# Fitting a nanobody to an insect acylphosphatase

A phenylalanine juts from a helix of our target, and the starting nanobody gathers its first two binding loops, CDR1 and CDR2, around the ring. The third loop, CDR3, runs along a neighboring strand. The target is an acylphosphatase from the insect group Endopterygota.

Target sequence: MSTKQIFSLDFEVFGKVQGVFFRKHTEKQAKLLGLRGWCMNTSQGTVRGQMEGALDKVNEMKFWLQSKGSPKSRIDKAVFSEMKEIPDYSFNAFTIKH

Starting nanobody: QVKLEESGGGSVQAGGSLRLSCAASGHISNIYSMGWFRQVPGKEREGVARISSDGRLIWYADSVRDRFTISQDNAKNTVYLQMNSLKLEDTAIYYCTLDSEYRGRILIIENVWGQGTQVTVSS

The predicted pose of the binder on its target:
């Protein structure tokens, strides 16, 4: 039986990303792509989180986080951890942490 | 340092077309994506279109979908924006942007902006 590969990485997005519905749009996009994980606002004015999913969908989400974001956002920089293959999902959904 | 040179802006009547070009020069590391933002004076900048360096990922703002087409010439580090069926609300300063990719223990993607080119659509 073959097992689908699941990849995990952390992200942090810099710019005008708070007060612009960035987390809400991140959640919607992640769900559309079948990704699990979480995102939150930081005290430094960034949005950070973690995502898990298929390699191609993780790459699509990276592009979205850096290049599109929410309608009113401005994304200056995004930082991503090394991608790690994991045996099983750690999350049941993609959620916004407060 | 990376420099972005926009061209192709100008004035056009509603229903007309313009083609914007943006060439990147200088010390360019790995290009992740290129694209366009626009800004109407007094309003916040908005994304217009973006294309990944391998051409596989493209997005457009809903307001320009089906009217604008982004394309690239990787040999020249150049991105183009073909703007058709222009409307009054397309009047804005259009900024070329480039995302540089730096790989190490972590992946860092940083955004660089051009000086902008004016597009004016009149009735």
């Amino acid at each position: 039986m073959s097992t689908k590969q699941i990849f995990s990485l952390d992200f942090e997005v810099f710019g005008k990303v708070q007060g612009v519905f960035f987390r809400k749009h991140t959640e919607k996009q992640a769900k559309l792509l079948g990704l699990r994980g979480w995102c939150m606002n930081t005290s430094q004015g960034t949005v950070r989180g973690q995502m898990e999913g298929a390699l191609d969908k993780v790459n699509e989400m990276k592009f979205w986080l850096q290049s599109k974001g929410s309608p009113k956002s401005r994304i200056d920089k995004a930082v991503f951890s090394e991608m790690k293959e994991i045996p099983d999902y750690s999350f049941n959904a993609f959620t916004i942490k407060h | 340092q990376v420099k972005l040179e926009e061209s192709g802006g100008g004035s056009v009547q509603a229903g007309g077309s313009l083609r914007l070009s943006c060439a990147a020069s200088g010390h360019i590391s790995n290009i992740y994506s290129m694209g366009w933002f626009r800004q109407v004076p007094g309003k916040e900048r908005e994304g217009v279109a973006r294309i990944s360096s391998d051409g596989r990922l493209i997005w457009y703002a809903d307001s320009v979908r089906d009217r604008f087409t982004i394309s690239q010439d990787n040999a020249k580090n150049t991105v183009y924006l073909q703007m058709n069926s222009l409307k009054l609300e397309d009047t804005a300063i259009y900024y070329c942007t480039l995302d540089s990719e730096y790989r190490g223990r972590i992946l860092i993607i940083e955004n660089v902006w051009g000086q902008g080119t004016q597009v004016t659509v009149s009735s």

Residues are numbered sequentially along each chain, not by an antibody scheme, which makes that phenylalanine F63. The binder's Y32, R50, S52, L57 and W59 surround it, while the CDR3 backbone hydrogen-bonds to the target's backbone at D76, A78 and F80.

Each step makes one or more swaps in the parent, meaning the best design so far. Every structure here, and every gain, loss or lack of effect, is a computational estimate rather than a measurement.

Step 1. If the binder is given R50G, it is predicted to bind the target far worse. In the parent, this CDR2 arginine lies against the target's F63 and S67. With glycine, the binder cannot be placed reliably on the target, so there are no new contacts to compare. Removing the side chain may leave a gap or make the loop too flexible. The parent stays.

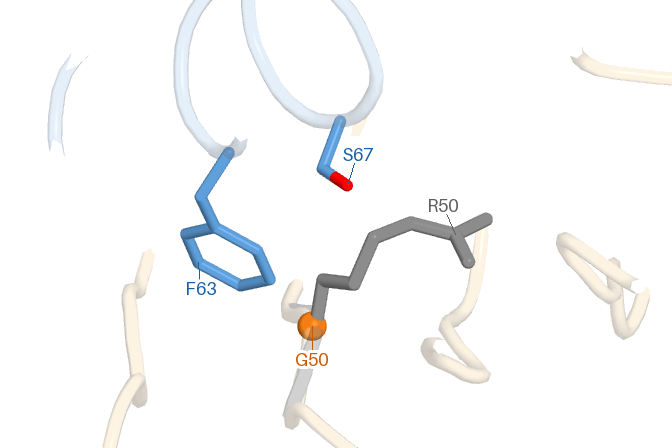
R50G laid onto the parent's pose near the target's F63 and S67, with the old side chain in gray, the new residue in orange and target residues in blue. In every panel, a dashed line is a polar contact in that particular model; a bond that most other predictions lack is treated as absent in the text.

Step 2. Here we examine L107I/N111R, which greatly enhances predicted binding. Both positions are in CDR3. I107 keeps the backbone hydrogen bond and side-chain contact with the target's F80 and also reaches E82. R111 trades asparagine's contacts with the target's D76 for hydrogen bonds to the backbone of Q66 and I75, a job that suits a long side chain rich in donors. Elsewhere, the binder's Y32 and E101 engage the target's K62, while the binder's D99 lets go of Q66. The swaps come together, so neither can claim the gain alone, and both enter the new parent.

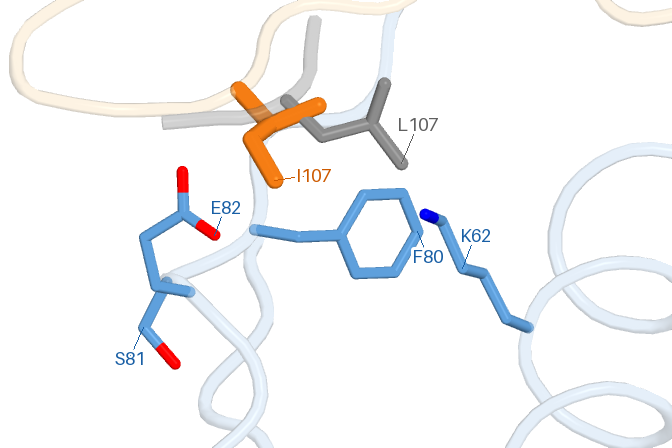
L107I with the target's K62, F80, S81 and E82.

Step 3. I108V leaves the binder's modelled hold on the target about as it was. The CDR3 isoleucine rests against the target's K77, and valine touches both K77 and V79. Both side chains branch close to the backbone and suit an extended strand, which may make them interchangeable here. The parent keeps I108.

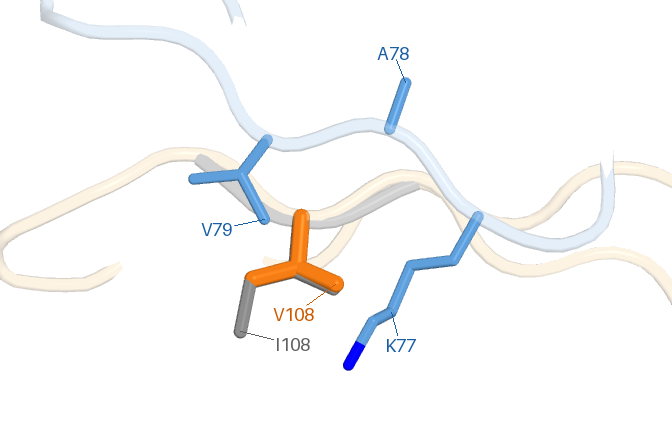
I108V beside the target's K77, A78 and V79.

Step 4. Given I108F, the binder is predicted to bind worse. The ring meets the target's V79, where isoleucine meets K77. That shift need not be the cause, as a bulky aromatic may simply fit this stretch of CDR3 less well than a compact, branched residue. The swap is dropped.

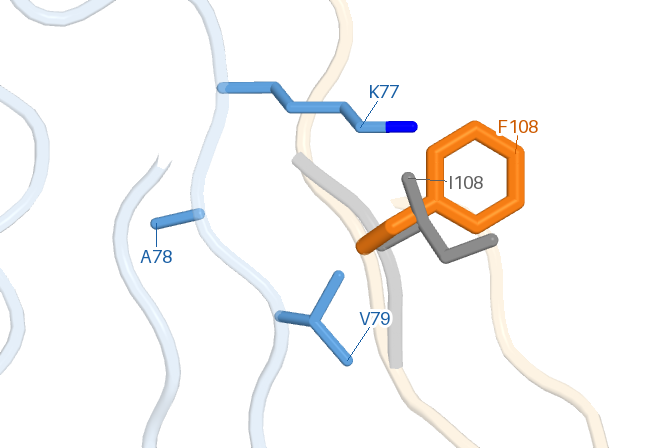
I108F beside the target's K77, A78 and V79.

Step 5. Next we examine R111Y, and predicted binding is diminished. Tyrosine keeps the hydrogen bond to the target's Q66 backbone but loses the one to I75. The binder's Y32 and E101 also part from the target's K62, and its R65 comes near the like-charged K68 of the target. A rigid ring with a hydroxyl probably serves this patch of backbone less well than flexible arginine does. R111 stays.

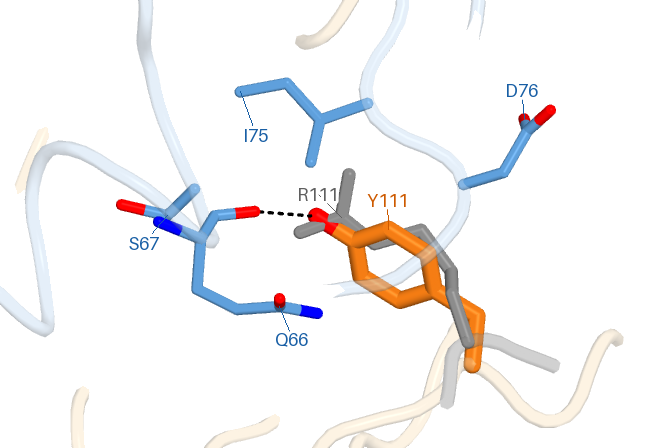
R111Y with the target's Q66, S67, I75 and D76.

Step 6. I108T leaves the predicted hold much the same as the parent's. Contact moves from the target's K77 to V79, and the binder's D99 gains a hydrogen bond to the target's Q66. Phenylalanine makes the same move to V79 and fares worse, so threonine's small, branched shape seems to matter more than which neighbor it touches. The swap is not carried forward.

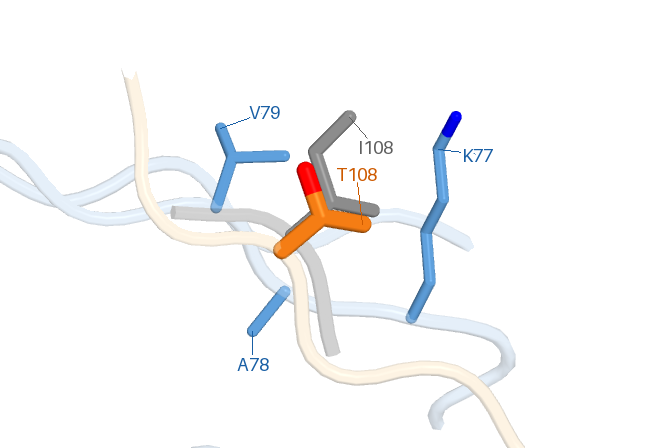
I108T beside the target's K77, A78 and V79.

Step 7. If the binder is given I106Y, it is expected to bind better. Before and after, this CDR3 position leans on the target's V79. Elsewhere, the binder's D99 settles against the target's Q66, and its Y32 loses touch with K62. A broad ring may cover the hydrophobic valine more fully, though the contacts alone do not explain the gain. Y106 joins the parent.

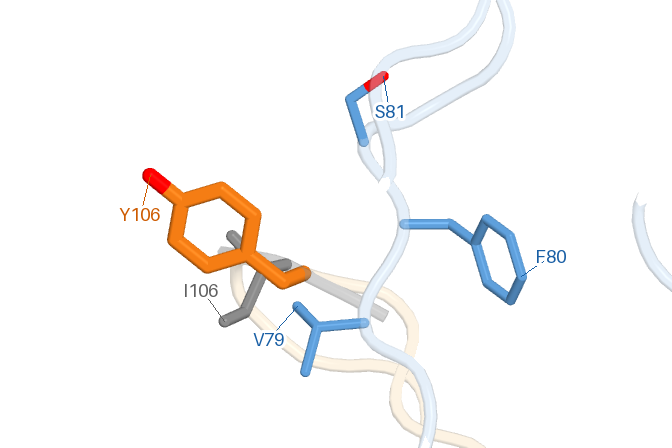
I106Y with the target's V79, F80 and S81.

Step 8. Here the swap is L57K, and it diminishes computed binding. The CDR2 leucine sits against the target's E60 and F63, and lysine keeps both while adding N59. A positive charge near E60 looks attractive on paper, but no salt bridge appears. The likely cost is putting a charged group where a hydrophobic one helps cover F63. The parent is unchanged.

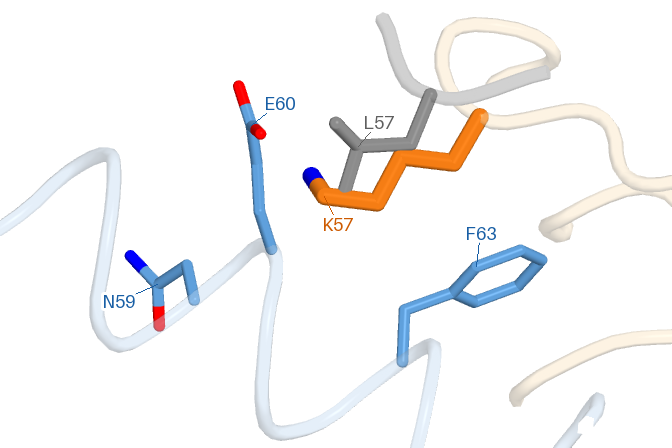
L57K with the target's N59, E60 and F63.

Step 9. L57F leaves the modelled hold tighter than the parent's. Phenylalanine adds the target's N59 to leucine's E60 and F63, and the binder's Y32 regains contact with the target's K62. Lysine reaches exactly the same residues, so the difference probably lies in chemistry, with an uncharged ring making a better neighbor for F63. F57 is carried forward.

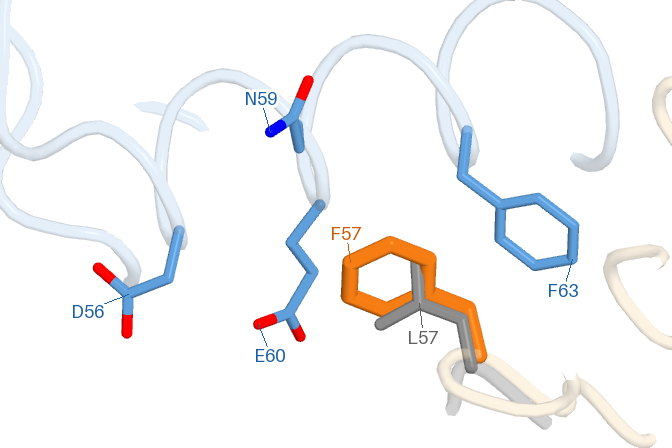
L57F with the target's D56, N59, E60 and F63.

Step 10. Given I108V, the current parent is predicted to bind no differently. In this background, isoleucine and valine both touch the target's V79. As in step 3, isoleucine's extra carbon seems to add little. I108 remains.

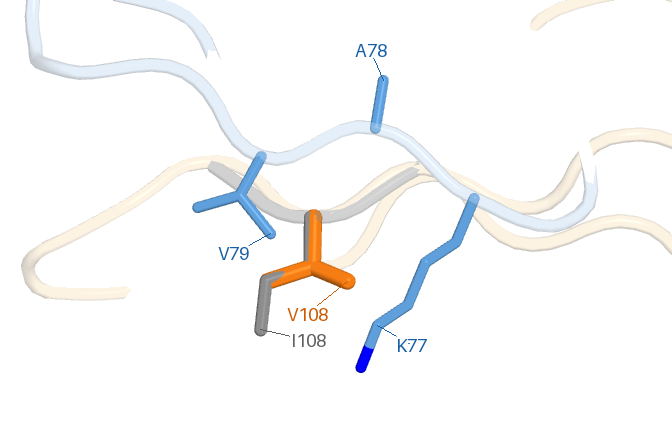
I108V in the current parent, beside the target's K77, A78 and V79.

Step 11. Here we examine R50N, and predicted binding is greatly enhanced. Asparagine keeps arginine's contact with the target's S67 but no longer reaches F63, which the binder's S33 now touches. The binder's W59 gains a hydrogen bond to S67, and its R111 switches from the backbone of Q66 to that of S67. The binder's R65 is no longer close to the target's K68, although the salt bridge from its E101 to K62 also goes. Read alongside glycine in step 1, this suggests that position 50 needs a side chain, but that a short polar one lets its neighbors settle onto the helix. N50 enters the parent.

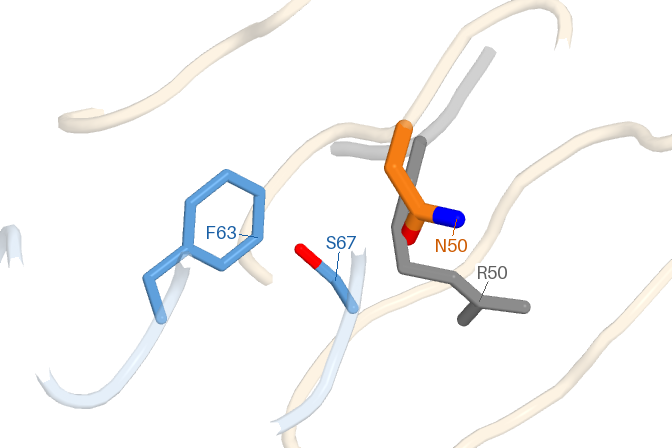
R50N with the target's F63 and S67.

Step 12. Y32S leaves the expected hold about as it was. The CDR1 tyrosine lies across the target's K62, F63 and Q66 and hydrogen-bonds to the F63 backbone. Serine replaces all this with a hydrogen bond to Q66. The binder's S33 also bonds to that glutamine, while its D99 withdraws. The new polar contacts may offset the loss of the ring. The parent keeps Y32.

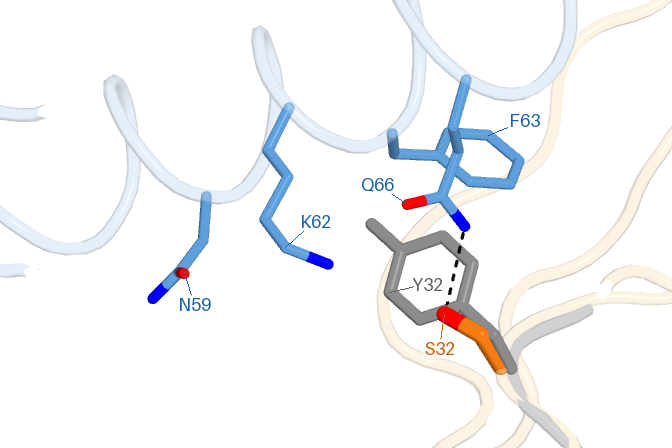
Y32S with the target's N59, K62, F63 and Q66.

Step 13. If the binder is given F57L, it is expected to bind about as well. Leucine gives up the target's N59 and keeps E60 and F63. This undoes step 9 without a matching loss, which the contacts do not explain. The parent has since acquired N50, so the ring's advantage may depend on its surroundings. F57 stays.

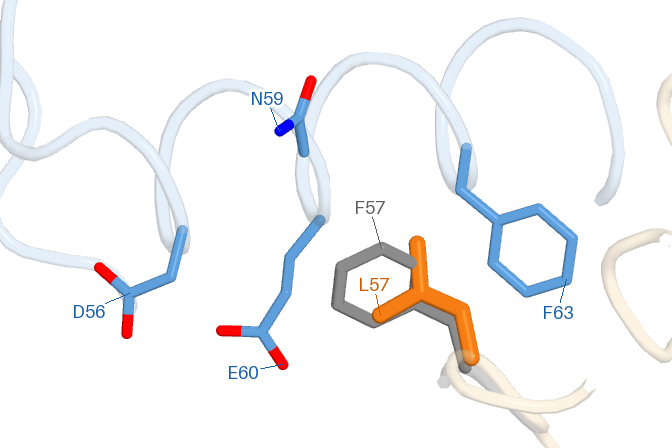
F57L with the target's D56, N59, E60 and F63.

Step 14. Now we examine Y106L/R111N, which diminishes predicted binding. Leucine still meets the target's V79. Asparagine keeps the backbone pairing with the target's D76 and rests against that residue, but loses arginine's hydrogen bond to the S67 backbone. The salt bridge between the binder's E101 and the target's K62 returns without rescuing the design. The loss could come from either swap or both, and neither is kept.

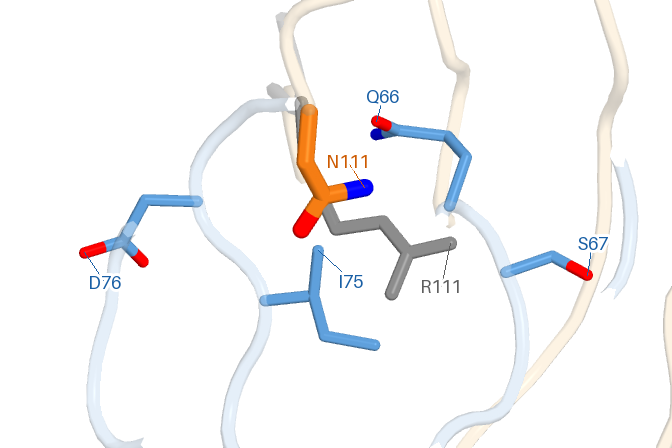
R111N with the target's Q66, S67, I75 and D76.

Step 15. E110K leaves the computed hold essentially where it was. Both glutamate and lysine at this CDR3 position lie alongside the target's K77. Reversing a charge next to a lysine might seem costly, but the glutamate forms no salt bridge to begin with. The contact probably runs through the side chains' carbon stems, leaving the charged tips in water. E110 is retained.

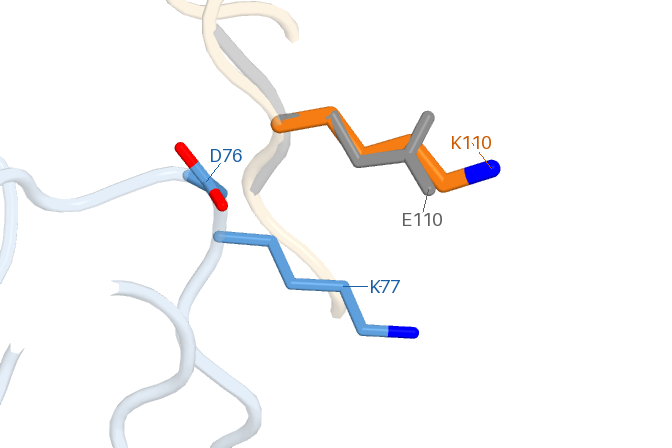
E110K with the target's D76 and K77.

Step 16. Given I58V, the binder is predicted to bind no differently. Either residue at this CDR2 position only grazes the target's F63, so trimming a carbon presumably changes little at the interface. The parent keeps I58.

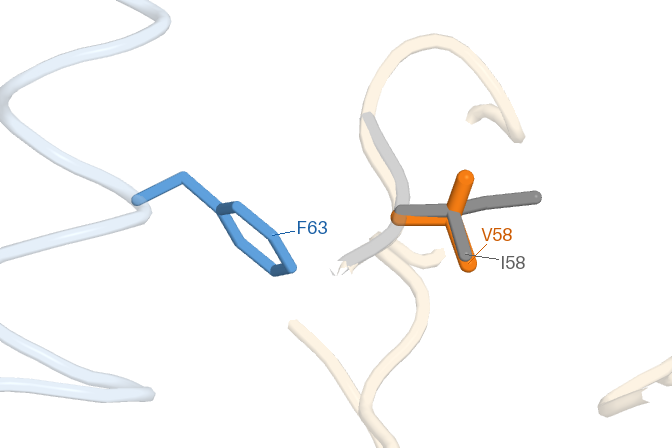
I58V with the target's F63.

The best design overall is the parent made in step 11. It carries R50N/L57F/I106Y/L107I/N111R, has a confidently modelled interface, and is predicted to bind far better than the starting nanobody.

Final sequence: QVKLEESGGGSVQAGGSLRLSCAASGHISNIYSMGWFRQVPGKEREGVANISSDGRFIWYADSVRDRFTISQDNAKNTVYLQMNSLKLEDTAIYYCTLDSEYRGRYIIIERVWGQGTQVTVSS

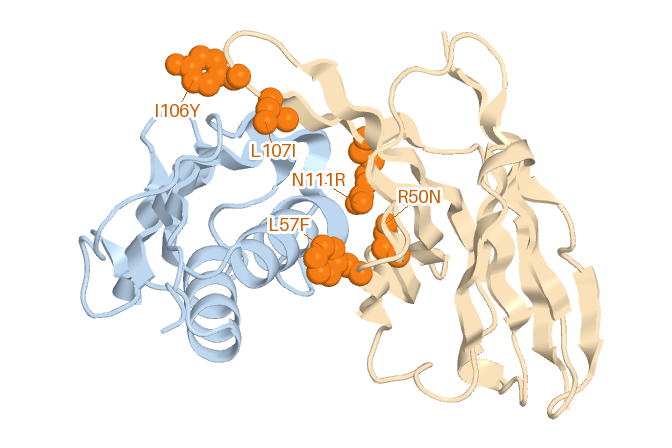
The whole final complex, with the target in pale blue, the binder in pale orange and the side chains that differ from the start as orange spheres.

So what does this target want? At the helix, the predictions favor a largely uncharged cradle for the target's F63, built from the binder's Y32, S33, S52, F57 and W59, with hydrogen bonds to the nearby Q66 and S67. Binder position 50 does best with short, polar asparagine. Position 57 suits a hydrophobic side chain, with phenylalanine and leucine about equal once N50 is present. Position 32 accepts tyrosine or a hydrogen-bonding serine.

Along the strand, they favor backbone pairing from binder positions 107, 109 and 111 to the target's F80, A78 and D76. The preferred side chains are tyrosine at 106 over the target's V79, a compact branched residue at 108, and arginine at 111 to reach the target's backbone. Binder position 110 takes either charge, and 58 tolerates a small trim. The framework's E44 also forms a salt bridge with the target's K16, though no swap tests its worth.

The choices the predictions argue against in the binder are glycine at 50, lysine at 57, phenylalanine at 108, tyrosine at 111, and giving up Y106 and R111 together.